The target is a tail protein from metagenomic sequences, possibly a single domain of a larger chain. The binder is an antibody Fv.

Target sequence: MNISSGKLGASALVYTGRCRLKSVVFVADEAKFPTITVEDNITSAGTNIRSFGRAAGGVAATGGACNFIQKWTEEDNLICDNGIYATLSAAEGDYIIEFEKL

Starting design: VH: QVQLQESGPGLVKPSETLSLTCTVSGGSDEDDFEVWGWIRQPPGKGLEWIGSILDVGLPIYNPSLKSRVTISVDTSKNQFSLKMNSMTAADTAVYYCARELLIVDEETNEEDRMGFEYWGQGTLVTVSS VL: QSALTQPPSVSGAPGQRVAISCTGSSANIGDDNYVHWYQQLPRTAPKLLIYGNDKRPSGVPDRFSGSQSGTSASLVITGLQPEDEADYFCQSYDKRTNSTVFGTGTKVTVL

Co-folded model of the target and the binder:
């Protein structure tokens, strides 16, 4: 049973509790290169067990992607014990996170 | 295999809103991640990307059109749609819906967009009084 | 506005080799920024011909090949046949504008 965070444009506590992370989809605004970090955490600061995100690939450096699409399968079985907290480096993009309650 | 079919009016009056729907059939899987796009082609001219939408509901728009374009998805009907406000004669074109090819990058485990794999047949939209 | 630059037309006799260039920038070609190619026969939708610079989808003959170097890409057709007379477009994703960009298009004429 996949649950969607809905569209978010800022750092947010997405879910509190034990869950399985299913997908992270992120789209940067035009000509912006923010990053997103998704943590097994209920706050933005603290010991991060997992970080997901790509440092912005600036146009000048490498032409890195402005979008981030990642899915985890049942075999990957990516468990968050505390919750899902998303940190967006700047309000310059939108994301949607899908997860399953455990 | 996946098939796409555009539907909507072929004639739109200036200043009005174009509304098109793309119906997707064949091979749909509710667990699969998919990216869908709209592309247009004025008669005798090249291709212009209007925007894409990830089936989770997150759109990406051509910056030059963004202020008047809305793309949405209705997974219960296997459809996605295009609305374009303030139509002018310059918007007369064949409008295509398409599905983007996604390839997993094995080093990063991210999905990379690799062009438009499946296209609808296109529908001509004429903007005229 | 952003478009990849292609020659407006190229021509060749049956059996000959033709090449179509696609010129962009560091924001849209090269450094994991792949080029894709489409064939558009008259009055039809484009068809994906090459993806990921040099890969052919199933059903595309091996006389079509693609390559990329620097901020440019090339589509080569060998053994040119009358049915290859069509418009050809390159395409990539532009990281500066976060957009999909198409080339200006090349008409291939078989003499």
């Amino acid at each position: 049973m996949n649950i969607s965070s809905g569209k978010l444009g800022a750092s947010a506590l997405v879910y509190t509790g034990r869950c399985r992370l299913k997908s992270v989809v992120f789209v940067a605004d035009e000509a912006k290169f923010p990053t997103i970090t998704v943590e097994d955490n209920i706050t933005s600061a603290g010991t991060n067990i997992r970080s997901f995100g790509r440092a912005a690939g600036g146009v000048a450096a490498t032409g890195g992607a402005c979008n981030f699409i990642q899915k985890w399968t049942e075999e990957d079985n990516l468990i968050c014990d505390n919750g899902i907290y998303a940190t967006l480096s700047a309000a310059e993009g939108d994301y949607i996170i899908e997860f399953e309650k455990l | 295999q996946v098939q796409l079919q555009e539907s909507g009016p072929g004639l739109v009056k200036p200043s009005e809103t174009l509304s098109l729907t793309c119906t997707v059939s064949g091979g749909s899987d509710e667990d699969d991640f998919e990216v869908w796009g709209w592309i247009r082609q004025p008669p005798g001219k090249g291709l212009e990307w209007i925007g894409s939408i990830l089936d989770v509901g997150l759109p990406i728009y051509n910056p030059s059109l963004k202020s008047r374009v809305t793309i949405s998805v209705d997974t219960s009907k296997n459809q996605f749609s295009l609305k374009m406000n303030s139509m002018t004669a310059a918007d007369t074109a064949v409008y295509y819906c398409a599905r983007e090819l996604l390839i997993v990058d094995e080093e990063t485990n991210e999905e990379d967009r690799m062009g438009f794999e499946y296209w609808g047949q296109g529908t001509l939209v004429t903007v005229s009084s | 506005q952003s478009a990849l630059t292609q020659p407006p037309s190229v021509s060749g006799a049956p059996g000959q080799r033709v090449a179509i260039s696609c010129t962009g920038s560091s924001a849209n070609i090269g450094d994991d920024n792949y080029v894709h190619w489409y064939q558009q026969l008259p009055r039809t939708a484009p068809k994906l011909l090459i993806y990921g610079n040099d890969k052919r989808p199933s059903g595309v003959p091996d006389r079509f090949s693609g390559s990329q170097s620097g901020t440019s890409a090339s589509l080569v057709i060998t053994g040119l046949q009358p049915e290859d007379e069509a418009d050809y477009f390159c395409q990539s994703y532009d990281k500066r504008t976060n957009s999909t960009v198409f080339g200006t298009g090349t008409k291939v004429t078989v003499l």

The site spans β-strands carrying Val25, Val27, Asn67, Ile69, Lys71 and Ile96, along with loops around Ala31 and Gly63. At the start, the heavy chain lies mainly over the strands and CDR-L3 reaches the loops. Binder residues carry H: (heavy) or L: (light), and unprefixed residues belong to the target. Numbering runs sequentially along each chain. Structures here are predicted, and every binding outcome is computed from their interfaces rather than measured.

## Trial 1

H:Leu58Ile yields a binder predicted to grip the target less firmly than the starting design. In CDR-H2, the leucine rests against Lys7, Val25, Val27, Asp94, Tyr95 and Ile96. Isoleucine keeps these neighbours except Asp94. It is similarly hydrophobic but branches closer to the backbone, which probably fits the patch less well.

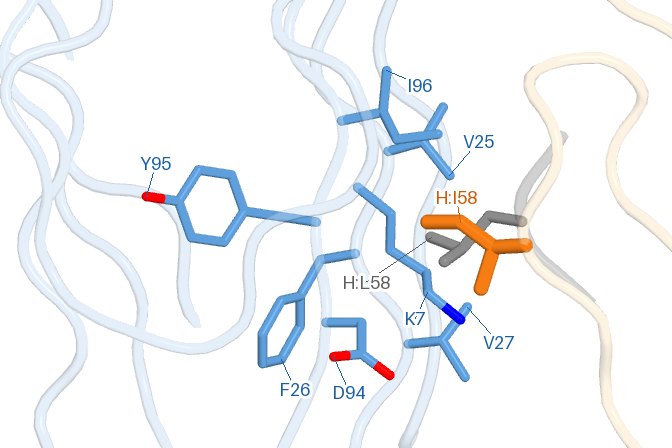
H:Leu58Ile near Val25, Val27, Asp94 and Ile96, with the old side chain gray, the new one orange and target residues blue. The close-ups each come from a single predicted structure, whose polar contacts are dashed; the text follows the consensus of the predictions, so the two can differ.

## Trial 2

Predicted effect on affinity of H:Leu58Glu: strongly detrimental. The variant cannot be placed reliably on the target. Burying a carboxylate against Val25, Val27 and Ile96, with acidic Asp94 nearby, is likely to be costly. H:Leu58 stays.

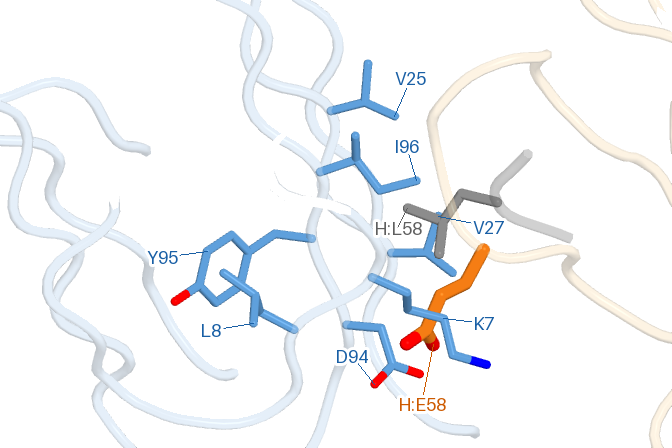
H:Leu58Glu laid onto the earlier pose, near Lys7, Val25, Val27 and Ile96.

## Trial 3

Computed binding verdict for H:Val56Asn, H:Asn109Tyr and L:Lys95Tyr together: worsened. No dependable binding mode emerges. H:Val56 normally contacts Val25, Ile96 and Glu98, where polar asparagine may be a poor substitute. L:Lys95 lies along Gly63 to Ala65, and H:Asn109 only grazes Gln70 and Lys71. Any of the mutations could be responsible, and none is kept.

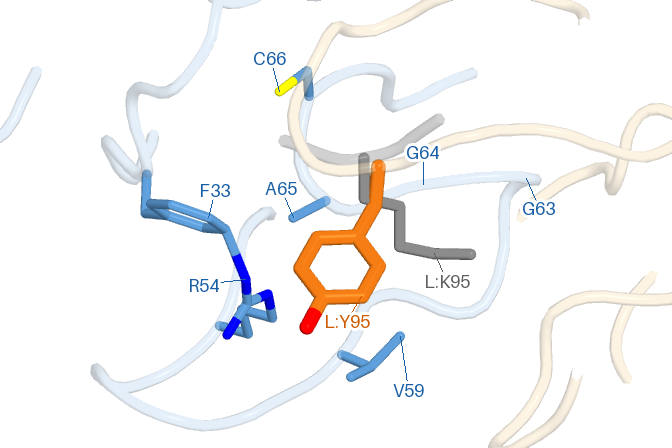
L:Lys95Tyr near target Phe33, Gly63, Gly64 and Ala65.

## Trial 4

The H:Leu54Ile variant shows essentially unchanged predicted binding. Both side chains touch Val25 and Ile69, so this CDR-H2 position appears to tolerate the shift in branching. The working design keeps its leucine.

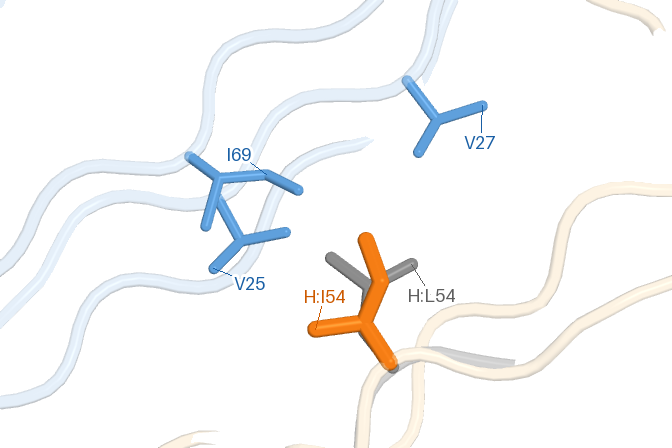
H:Leu54Ile near Val25, Val27 and Ile69.

## Trial 5

In terms of modelled binding, combining H:Phe33Leu, H:Leu58Ile and L:Arg96His is a step backward from the working design. H:Leu33 retains Val25, Ile69 and Lys71, and L:His96 preserves the backbone hydrogen bond to Ala31. H:Ile58 loses Lys7 and Asp94. That mutation is unfavorable alone and may explain the setback, leaving the other two unresolved. The set is dropped.

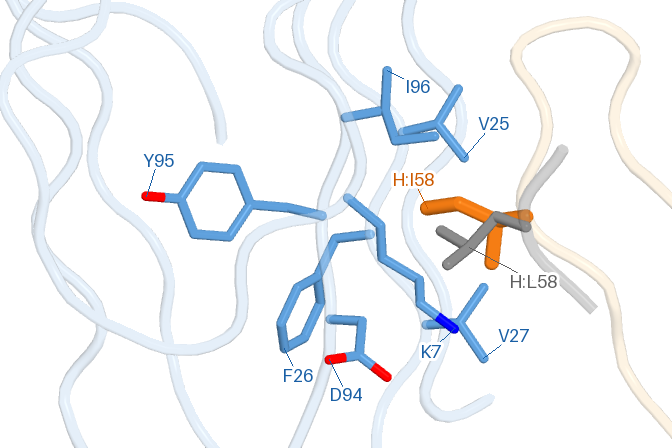
H:Leu58Ile near Lys7, Val25, Val27, Asp94 and Ile96.

## Trial 6

H:Gly57Asn, L:Thr97Lys and L:Asn98Pro yield a binder expected to hold the target less firmly than the working design. L:Asn98 hydrogen-bonds to Asn67 and the Ala28 backbone, and proline, with no donor, forms neither bond. The neighbouring L:Arg96 also loses its bond to Ala31, suggesting a disturbed CDR-L3. H:Asn57 and L:Lys97 remain marginal contacts. A new hydrogen bond from H:Asn109 to Asp76 does not appear to compensate, and nothing carries forward.

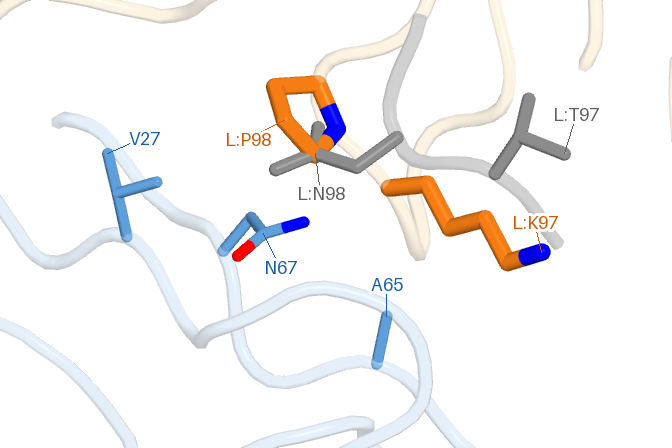
L:Asn98Pro and L:Thr97Lys near Val27, Ala65 and Asn67, with the old binder laid onto the new pose.

## Trial 7

Expected effect on affinity of H:Pro59Arg, H:Asn109His and L:Asn98Ala: strongly detrimental. The complex is too uncertain to read new contacts. Alanine cannot supply the side-chain hydrogen bonds of L:Asn98, a plausible cause. H:Pro59 has no consistent target contact but may shape CDR-H2, and the effect of H:His109 cannot be separated. All are discarded.

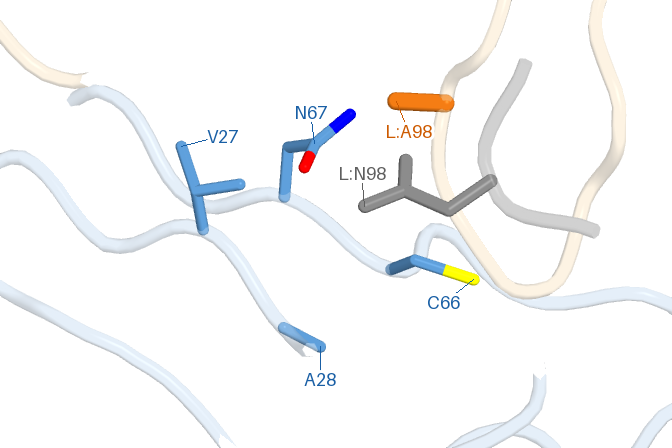
L:Asn98Ala laid onto the earlier pose, near Ala28, Cys66 and Asn67.

## Trial 8

Predicted binding verdict for H:Phe33Ile: improved. In CDR-H1, the ring contacts Val25, Ile69 and Lys71, while isoleucine keeps Ile69 and Lys71 but lacks Val25 in this model. The contacts do not explain the gain, though a smaller hydrophobic group may settle more easily against the strand. This becomes the working design.

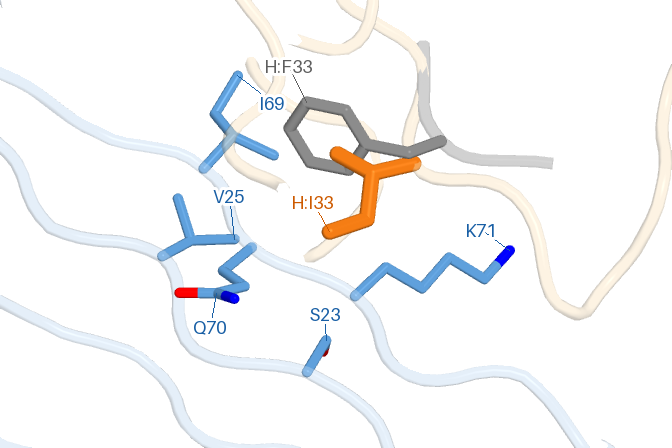
H:Phe33Ile near Val25, Ile69 and Lys71.

## Trial 9

The variant with H:Glu34Tyr, L:Asp31Ala and L:Arg96Tyr shows poorer predicted binding. L:Tyr96 keeps the backbone bond to Ala31 and adds side-chain contact with Ala31 and target Phe33. H:Tyr34 finds no lasting partner, and L:Ala31 just brushes Ala60.

The binder also shifts. It gains a salt bridge from H:Asp55 to Lys71, but loses the backbone hydrogen bonds from H:Asp31 to Lys71 and H:Glu111 to Ile69. Losing this hold on the strand may outweigh the gains. The working design is unchanged.

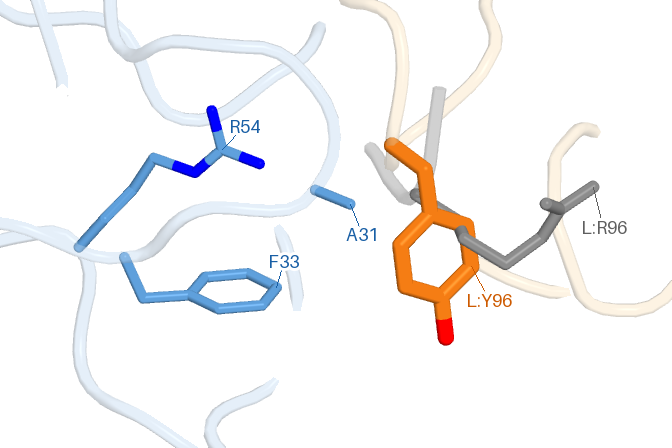
L:Arg96Tyr near target Ala31, Phe33 and Arg54.

## Trial 10

For predicted binding, H:Asp32Trp with L:Thr97Tyr and L:Asn98Tyr is a large step backward. No trustworthy arrangement is found. H:Asp32 and L:Thr97 sit at the fringe, by Lys71 and Glu30 respectively, whereas L:Asn98 fits against Cys66 while bonding to Ala28 and Asn67. Bulky rings may crowd these places. The set is dropped; like the earlier sets replacing L:Asn98, it does not isolate that residue.

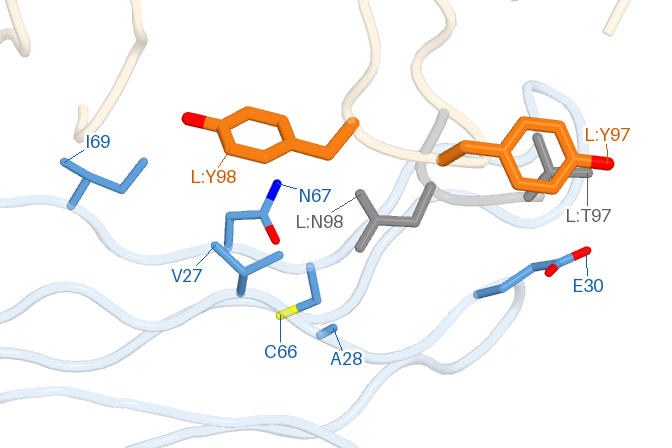
L:Asn98Tyr and L:Thr97Tyr near Ala28, Glu30, Cys66 and Asn67.

## Trial 11

H:Leu54Phe, H:Glu110Ile and L:Asn33Ser yield a binder predicted to grip more firmly than the working design. H:Phe54 keeps Val25 and Ile69 and extends to Val27 and Asn67, so the ring may fill space that leucine and isoleucine leave open. In CDR-H3, H:Ile110 trades a salt bridge with Arg54 and contact with Phe68 for packing against Arg54 and Gln70. Next door, H:Asn109 gains hydrogen bonds to Asp76 and the Lys71 backbone. Position L:33 stays clear of the target. The credit cannot be divided, and all three mutations carry forward.

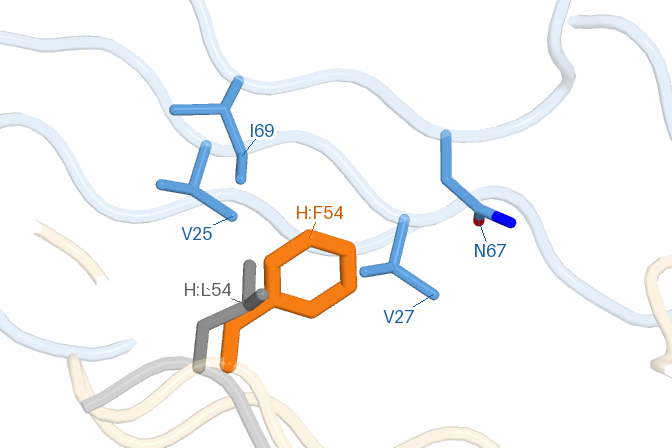
H:Leu54Phe near Val25, Val27, Asn67 and Ile69.

## Trial 12

Modelled effect on affinity of H:Leu102Ile, H:Arg113Gly and L:Ser26Asn: detrimental. H:Leu102 normally leans on Ile69, while H:Arg113 and L:Ser26 skim Asn67 and Ala61 respectively. None of the replacements holds a contact. The binder moves, and although H:Glu30 picks up a backbone bond to Lys71, both the H:Asp31 hydrogen bond and the H:Asp32 salt bridge to that residue disappear. CDR-H3 may help position the other loops. The mutations are not kept.

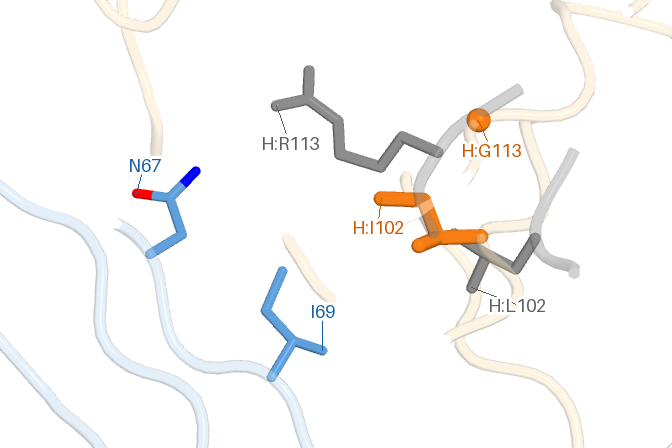
H:Leu102Ile and H:Arg113Gly near Asn67 and Ile69.

## Trial 13

Computed binding verdict for H:Asn109His, L:Asp32Gly and L:Arg96Tyr: improved. H:His109 keeps the backbone-to-backbone bond with Lys71, gives up asparagine's other hydrogen bonds, including that to Asp76, and lies against Trp72. L:Tyr96 retains its bond to Ala31 and reaches target Phe33. L:Tyr93 gains Ala65, while position L:32 stays off the interface.

Pairing rings with the target's aromatic residues plausibly helps. However, H:His109 and L:Tyr96 also appear in unfavorable sets in trials 7 and 9, so context seems to matter. All three mutations join the working design.

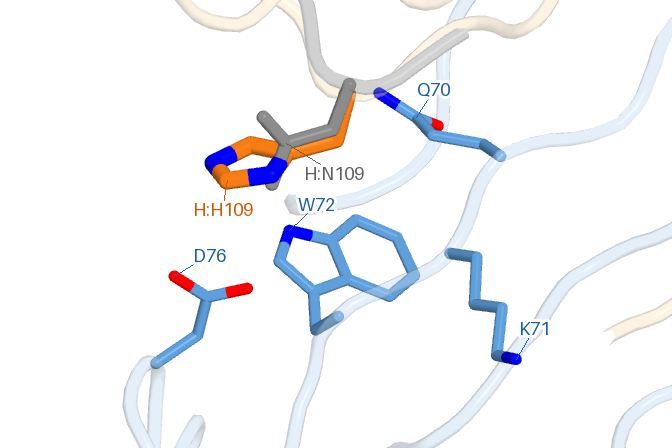
H:Asn109His near Lys71, Trp72 and Asp76.

## Trial 14

The variant carrying H:His109Gly, H:Arg113Met and L:Lys95Ala shows poorer expected binding. H:Gly109 loses Trp72 and the backbone bond to Lys71, perhaps through added flexibility. H:Met113 lacks the hydrogen bond that arginine now makes to Asn67. L:Ala95 is too short to reproduce lysine's packing against target Phe33 and its bond to the Ala60 backbone. H:Leu102 and H:Ile110 also lose contacts, and a new salt bridge from L:Asp31 to Arg54 seems insufficient. The working design stands.

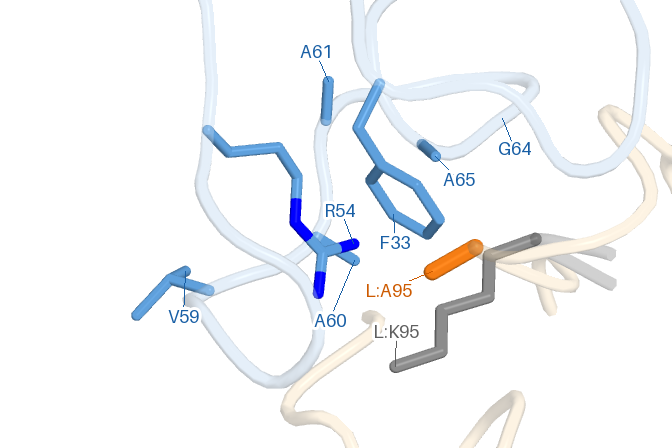
L:Lys95Ala near target Phe33, Arg54, Ala60 and Ala65.

## The resulting design

The best design comes from trial 13 and carries H:Phe33Ile, H:Leu54Phe, H:Asn109His, H:Glu110Ile, L:Asp32Gly, L:Asn33Ser and L:Arg96Tyr. It is predicted to bind far better than the start, with moderate confidence in the modelled interface.

Final sequence: VH: QVQLQESGPGLVKPSETLSLTCTVSGGSDEDDIEVWGWIRQPPGKGLEWIGSIFDVGLPIYNPSLKSRVTISVDTSKNQFSLKMNSMTAADTAVYYCARELLIVDEETHIEDRMGFEYWGQGTLVTVSS VL: QSALTQPPSVSGAPGQRVAISCTGSSANIGDGSYVHWYQQLPRTAPKLLIYGNDKRPSGVPDRFSGSQSGTSASLVITGLQPEDEADYFCQSYDKYTNSTVFGTGTKVTVL

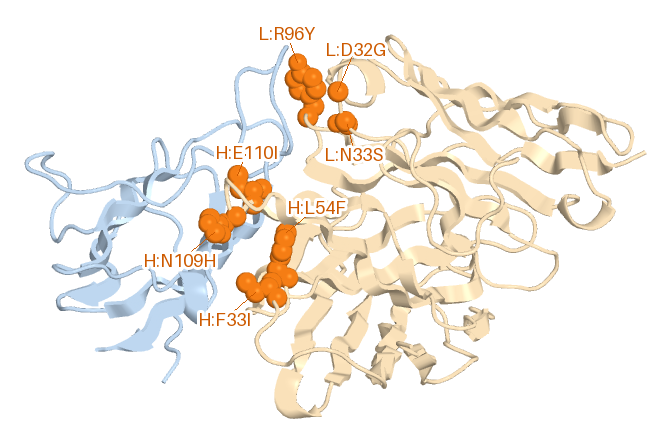
The final complex, with the target pale blue, the binder pale orange and side chains that differ from the start as orange spheres.

## What the target wants

The predictions favor hydrophobic cover over Val25, Val27, Ile69 and Ile96. Single mutations give the clearest evidence: leucine at H:58, and isoleucine over phenylalanine at H:33. The best design completes this cover with H:Phe54, H:Val56 and H:Leu102.

Along Ile69 to Lys71, the models favor keeping the backbone hydrogen bonds of H:Asp31, H:His109 and H:Glu111, with H:Asp32 pairing with Lys71 and H:Ile110 against Arg54 and Gln70. Combined mutations suggest rings at H:109 and L:96 for Trp72 and target Phe33, a long donor at L:95, and hydrogen-bonding side chains at L:98 and H:113 for Asn67.

The predictions argue against a negative charge or β-branching at H:58. More tentatively, they disfavor replacing L:Asn98, putting glycine at H:109 or H:113, and shifting the binder off its backbone bonds to the target strand.